A glycine, the one residue without a side chain, lay amid the leucine, methionine and isoleucine of a helical site on the anti-anti-sigma factor from Novispirillum itersonii. The binder was a nanobody, numbered here sequentially along its chain. All structures and binding effects were computed, and none was measured.

Target: MDYTVTSSGDTRTASLKGRLTFQEQRLFRTLIEDMFSEAAARYVIDLKQVEYIDSSGLGMLLIARKRAQQAKAVIALTNVPANARETFTTARFEDLFEISG

Starting nanobody: QVQLVESGGGLVQAGDSLRVSCAGSGFTDDINLFGWFRQAPGKEREFVASIILDILTQYADSVRGRFTISRDNAESMMYLQMNSLKPEDTAVYYCAAGDGFDPRYMRSDDNYYWGQGTQVTVSS

This is the structural model for those sequences.
Amino acid sequence: MDYTVTSSGDTRTASLKGRLTFQEQRLFRTLIEDMFSEAAARYVIDLKQVEYIDSSGLGMLLIARKRAQQAKAVIALTNVPANARETFTTARFEDLFEISG
Amino acid sequence: QVQLVESGGGLVQAGDSLRVSCAGSGFTDDINLFGWFRQAPGKEREFVASIILDILTQYADSVRGRFTISRDNAESMMYLQMNSLKPEDTAVYYCAAGDGFDPRYMRSDDNYYWGQGTQVTVSS
């Protein structure tokens, strides 16, 4: 997994690439620290280049949501890949995140 | 200091139900993953159930549909409701907590805390 974090206005966006599975756990913790190192009104996780997400990956996204709630900020997911949509629906992520794209 | 104490184990008959409990203390804010494991005589400790952020649950195939994990976050309690018990469920049951994302892959790199275990014995 690779990532970049950018800011534009009051939004910080983390763009992820590759896989979001248990093996990426340590890098994901680094991503969370980076993403939330600056205050923002809106945090976005862009999944456009994410190839695969498993149950561990769902847990990681929930931790990001907890951090956004603690910061009283909006958390959003964009560009959810087609092959992950069933998993997100089963976990009812549309009730937990803003989802677009 | 994180501490976990299991209770509620005992001797029951096949087909019975039993609820085991785990009292926790000393949790830091980064402890969001909780789980139950079990170890039968002569076997390795195996995953039973987990819950992260009181939202996402996972179960071993051998217990799915019979066991239910739950948490009372306000009381720092975790429960495992075990229905339709079988002799094969006989084991020491351990609760666990940690800062990881999936206890099925527990290794030394994560901060995982364990209780001392409670014995569940299911007779035919």

That glycine, target G59, lay against binder I52. Neighboring CDR2 residues met target L58, L62, I63 and L96. CDR1 engaged target K66 and Q70, while CDR3 reached target F22, Q25, R29, S55, S56, M60 and I63. Every mutation below was made in the binder, on the running best.

## Variant 1: F101W and Y105I

F101W with Y105I produced looser predicted binding than the starting design. The tryptophan kept the phenylalanine's neighbors and added target F28, but its backbone no longer hydrogen-bonded to target Q25. Binder I105 still met target F22, while binder I52 left G59. Those losses may have outweighed the larger ring's reach, and the starting design stayed.

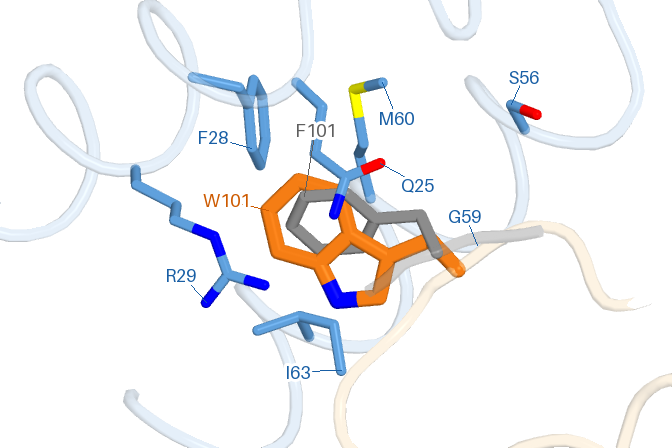
F101W near target Q25, F28, R29, M60 and I63, with the old side chain gray, the new one orange and target residues blue. Each close-up shows one of several predicted models, with close polar atoms joined by dashes; a bond that most other predictions lack is treated as absent in the text.

## Variant 2: F101W and R104E

Following F101W and R104E, the binder was expected to hold the target less tightly. Binder R104 had hydrogen-bonded to target S55, and glutamate reversed its charge. The variant could not be placed reliably, so no new contacts explained the result, and it was dropped.

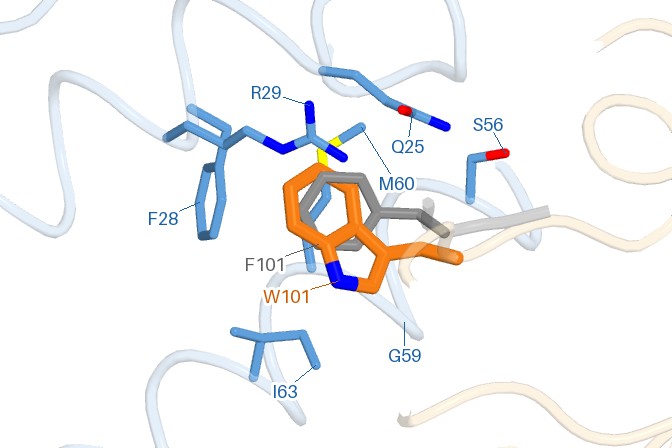
F101W among target Q25, F28, R29, M60 and I63.

## Variant 3: I52L and D110E

I52L and D110E were evaluated together, and the prediction was favorable. In CDR2, leucine covered target G59 as isoleucine had. In CDR3, the longer E110 gave up the aspartate's hydrogen bond to target Q25 and only grazed Q25 and R29. These contacts did not explain the gain. Both mutations were carried forward.

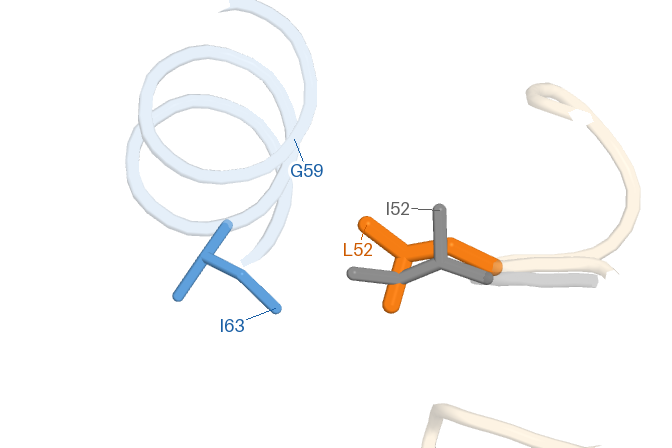
I52L beside target G59 and I63.

## Variant 4: D29N and L53P

The D29N and L53P variant was predicted to be a far worse binder than the running best, and its placement was uncertain. Binder D29 had formed a salt bridge with target K66, which neutral asparagine could not do. Proline shortened a side chain that had rested on target L62, I63 and K66, and may have strained CDR2. Neither was kept.

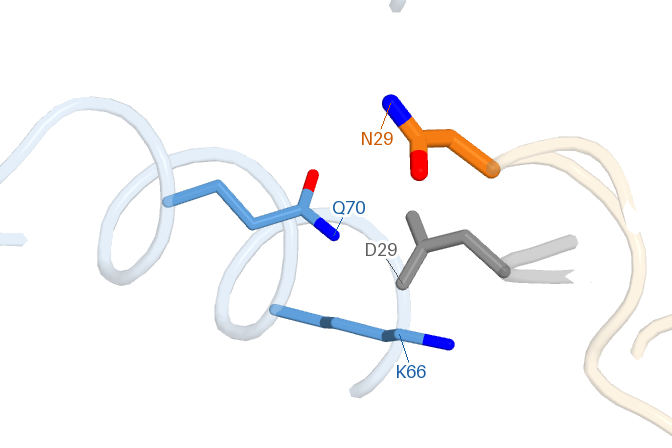
D29N beside target K66 and Q70.

## Variant 5: F101P and Y105I

F101P with Y105I gave tighter predicted binding. Proline kept target Q25, M60 and I63, exchanging R29 for G59, and isoleucine touched target Q25 as well as F22. Binder D99 gained a salt bridge to target R29, while binder D29 lost its bridge to K66. Proline may have stiffened CDR3 in a useful shape. The pair entered the running best.

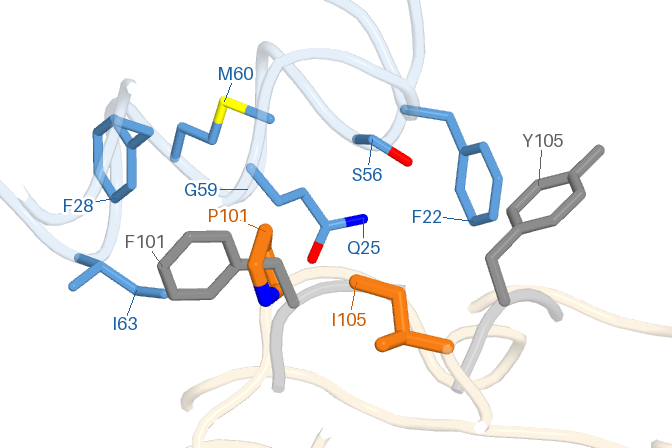
F101P and Y105I with target F22, Q25, G59, M60 and I63.

## Variant 6: I55V and D102L

After I55V and D102L, the binder was expected to bind far less tightly, with no dependable model of the complex. Valine trimmed a CDR2 side chain that had touched target L62 and L96. Leucine removed the CDR3 carboxylate that had hydrogen-bonded to target S56. Either change could have been costly, and both were discarded.

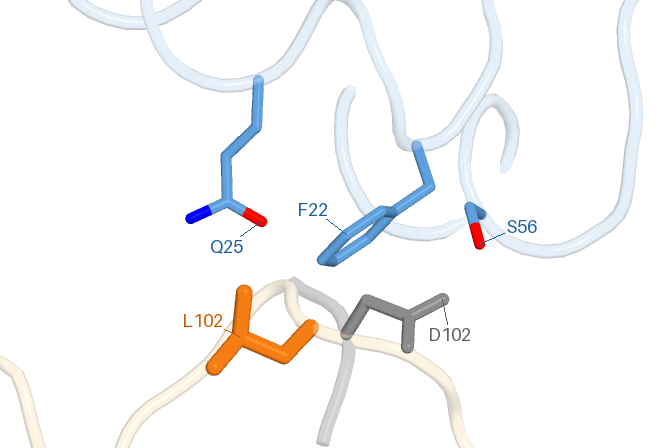
D102L near target F22, Q25 and S56.

## Variant 7: P101W and R104E

The computed verdict on P101W with R104E was favorable, and both were adopted. Tryptophan reached target F28 and R29 while retaining Q25, M60 and I63. Glutamate hydrogen-bonded to target S55, whereas the arginine had been lying against F22. Binder D29 recovered its salt bridge to target K66, though binder D99 lost its own to R29.

The same W101 and E104 had fared worse in variant 2. The binder now also carried L52, I105 and E110, so the pair's value apparently depended on its surroundings.

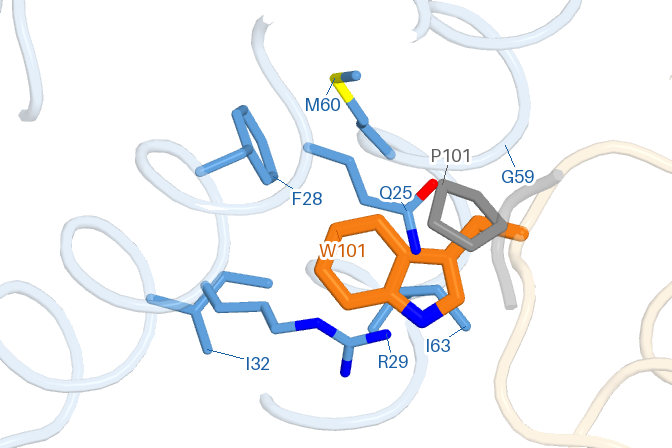
P101W with target Q25, F28, R29, M60 and I63.

## Variant 8: L56H and D99T

The L56H and D99T variant was a far worse binder in the prediction, and its position on the target was unresolved. Histidine put a polar ring where leucine had met the hydrophobic target L58 and L62, a plausible mismatch. Threonine removed a negative charge near target R29, although binder D99 had been bonding there through its backbone. The running best stood.

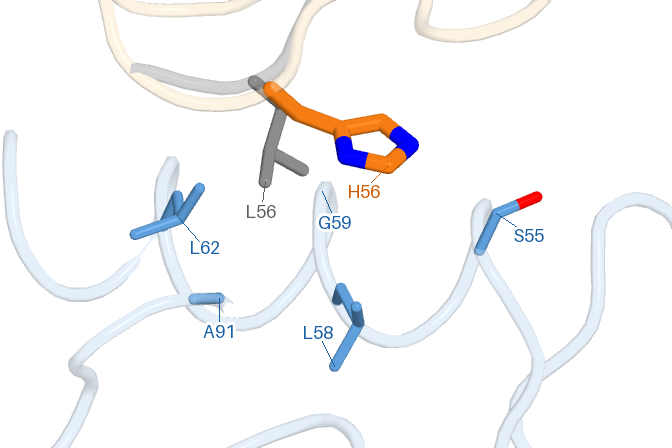
L56H, laid onto the earlier design's pose, near target S55, L58 and L62.

## Variant 9: L53W and I55L

L53W with I55L produced far looser predicted binding and no trustworthy arrangement of the complex. Both original CDR2 residues had leaned on target L62, with binder I55 also reaching L96. The replacements were still hydrophobic, so added bulk or altered branching may have spoiled the fit. They were set aside.

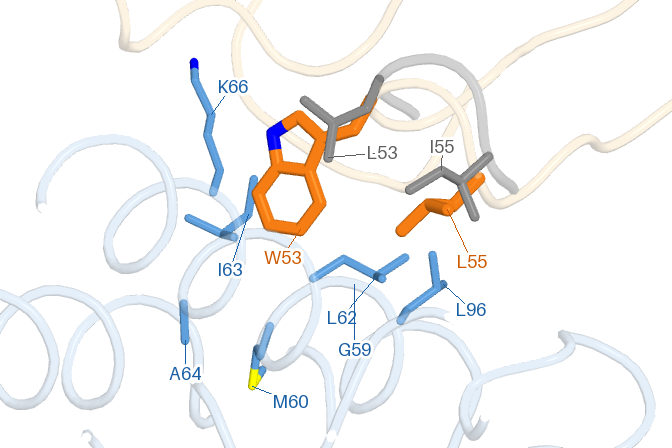
L53W and I55L, laid onto the earlier design's pose, near target L62, I63, K66 and L96.

## Variant 10: I55F and D99S

Following I55F and D99S, the binder was predicted to bind far less tightly, and again could not be positioned reliably. Phenylalanine may have fitted target L62 and L96 less well than isoleucine, while serine removed the charge near target R29. The effects could not be separated, and neither mutation was retained.

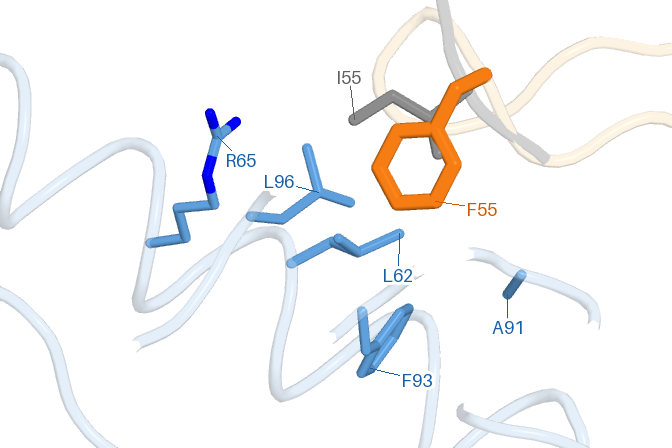
I55F, laid onto the earlier design's pose, near target L62, R65, F93 and L96.

## Variant 11: N32Y and W101V

N32Y and W101V were assessed together, and the prediction was strongly unfavorable. Tyrosine still touched target I63 and K66 but lacked the asparagine's hydrogen bond to K66, and nearby binder D29 lost its bonds to K66 and Q70. Valine gave up target F28, R29 and I63, though it gained S56. Binder R107 also came near the like-charged target R26. Both CDR1 and CDR3 seemed to have loosened, and the variant was dropped.

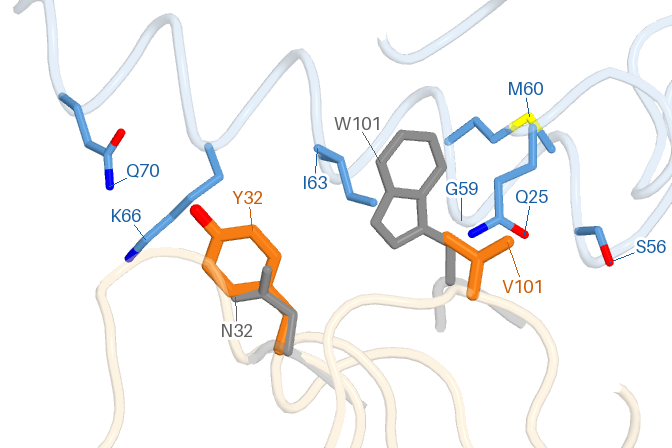
W101V and N32Y with target Q25, M60, I63, K66 and Q70.

## Variant 12: N32F and D102N

The N32F and D102N variant was modelled as a far worse binder, with its placement in doubt. Phenylalanine could not reproduce the asparagine's hydrogen bond to target K66. Binder D102 had bonded to target S55 and S56, including the S56 backbone, and a neutral amide would probably accept such bonds less strongly. Neither mutation was kept.

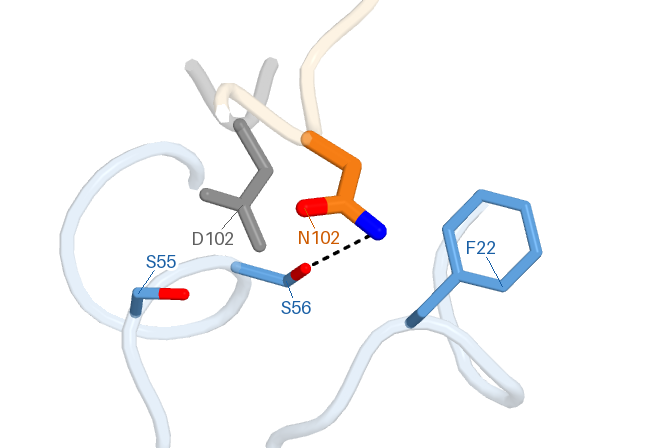
D102N beside target F22, S55 and S56.

## Variant 13: L56M and Y112L

L56M with Y112L yielded tighter predicted binding. Methionine met the same target L58 and L62 as leucine, and its flexible chain may have settled better against them. CDR3 position 112 had no persistent target contact before or after, though an indirect effect remained possible. Both mutations joined the running best.

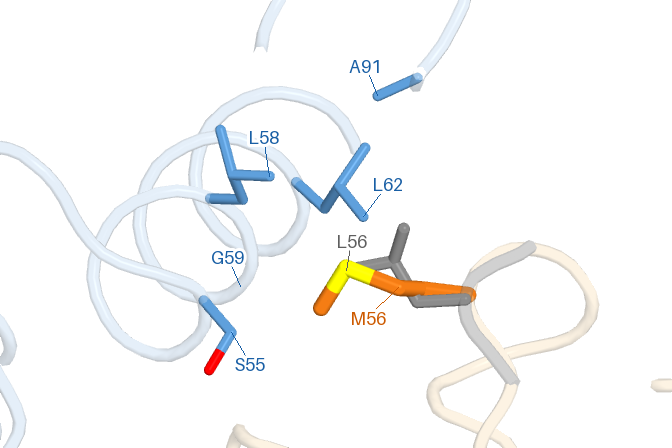
L56M near target S55, L58, G59 and L62.

## Variant 14: L53I and I105L

After L53I and I105L, the binder was expected to bind about as tightly as the running best. Binder I53 kept target L62 and added K66, L105 stayed on target F22, and binder D29 lost its backbone hydrogen bond to K66. These exchanges between isomers appeared to be tolerated, but the running best was unchanged.

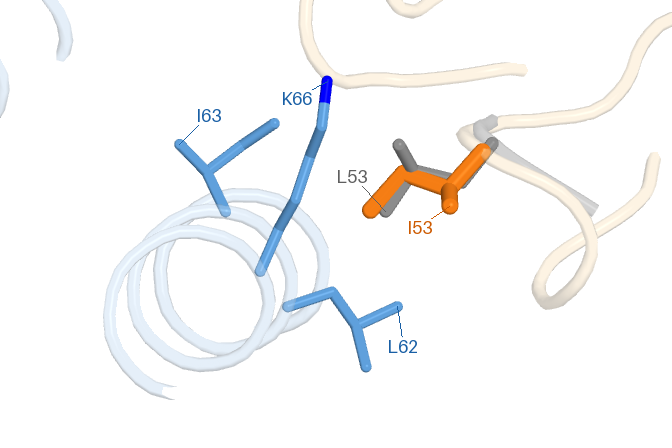
L53I beside target L62, I63 and K66.

## Variant 15: N32D and D102S

The computed call on N32D with D102S was strongly unfavorable. Aspartate replaced a hydrogen bond to target K66 with a salt bridge. The shorter serine still bonded to target S56 but lost S55 and the S56 backbone. The new charge pair apparently did not offset that loss, or carried a cost of its own. Both were discarded.

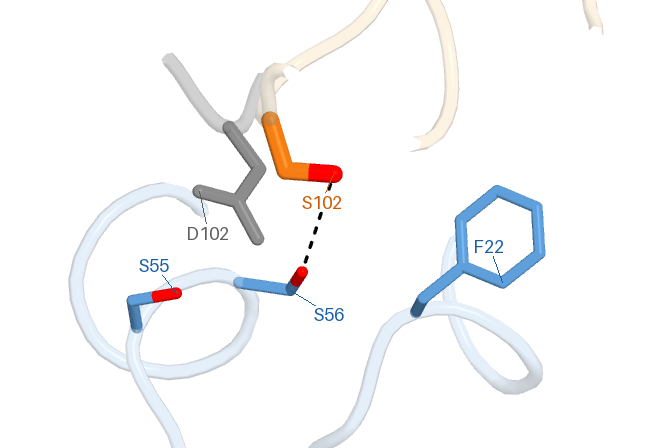
D102S beside target F22, S55 and S56.

## Variant 16: G100K and D102S

The G100K and D102S variant was predicted to be a far worse binder and was not kept. Lysine, like the glycine before it, only brushed target Q25. Serine again lost target S55 and the S56 backbone. Binder L52 left target L62 and binder I105 left F22, though D99 regained its salt bridge to R29. The repeated loss implicated D102S, but it was never tested alone.

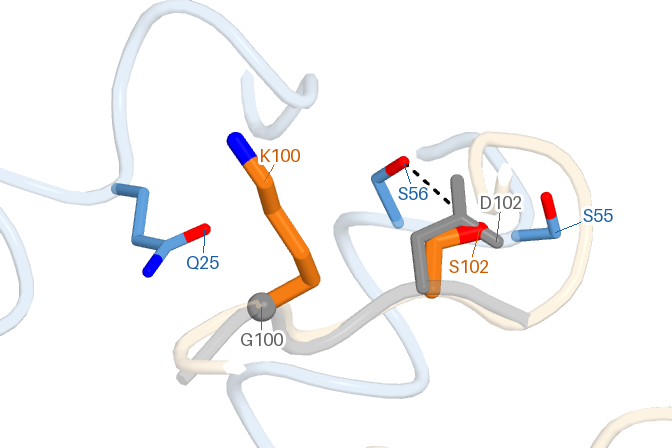
D102S and G100K near target Q25, S55 and S56.

## The resulting design

Variant 13 was the overall best, with a confidently modelled interface and far better predicted binding than the start. It carried I52L, L56M, F101W, R104E, Y105I, D110E and Y112L.

Final nanobody: QVQLVESGGGLVQAGDSLRVSCAGSGFTDDINLFGWFRQAPGKEREFVASILLDIMTQYADSVRGRFTISRDNAESMMYLQMNSLKPEDTAVYYCAAGDGWDPEIMRSDENLYWGQGTQVTVSS

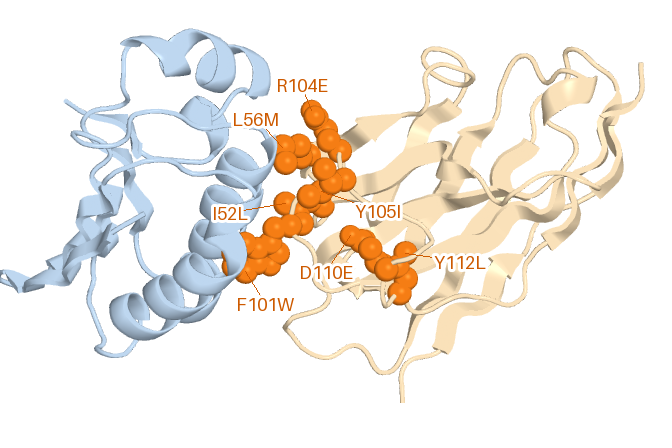
The whole final complex, with the target pale blue, the binder pale orange and side chains that differ from the start as orange spheres.

The predictions favored aliphatic CDR2 side chains over target L58, G59, L62 and L96: leucine at binder position 52, leucine or isoleucine at 53, isoleucine at 55 and methionine at 56. In CDR3, they favored isoleucine or leucine at 105 against target F22 and, in the improved background, tryptophan at 101 across target Q25, F28, R29, M60 and I63.

The polar parts of the site suited binder D29 and N32 at target K66, with D29 also reaching Q70, and binder D102 and E104 at the target serines. Every variant that replaced binder D29, N32, I55, D99 or D102 fared far worse, as did those with proline or tryptophan at 53, histidine at 56 or valine at 101. Because mutations always came in pairs, these were changes to avoid provisionally. Overall, the predictions favored closely fitted hydrophobic side chains with the hydrogen bonds to target K66, S55 and S56 preserved.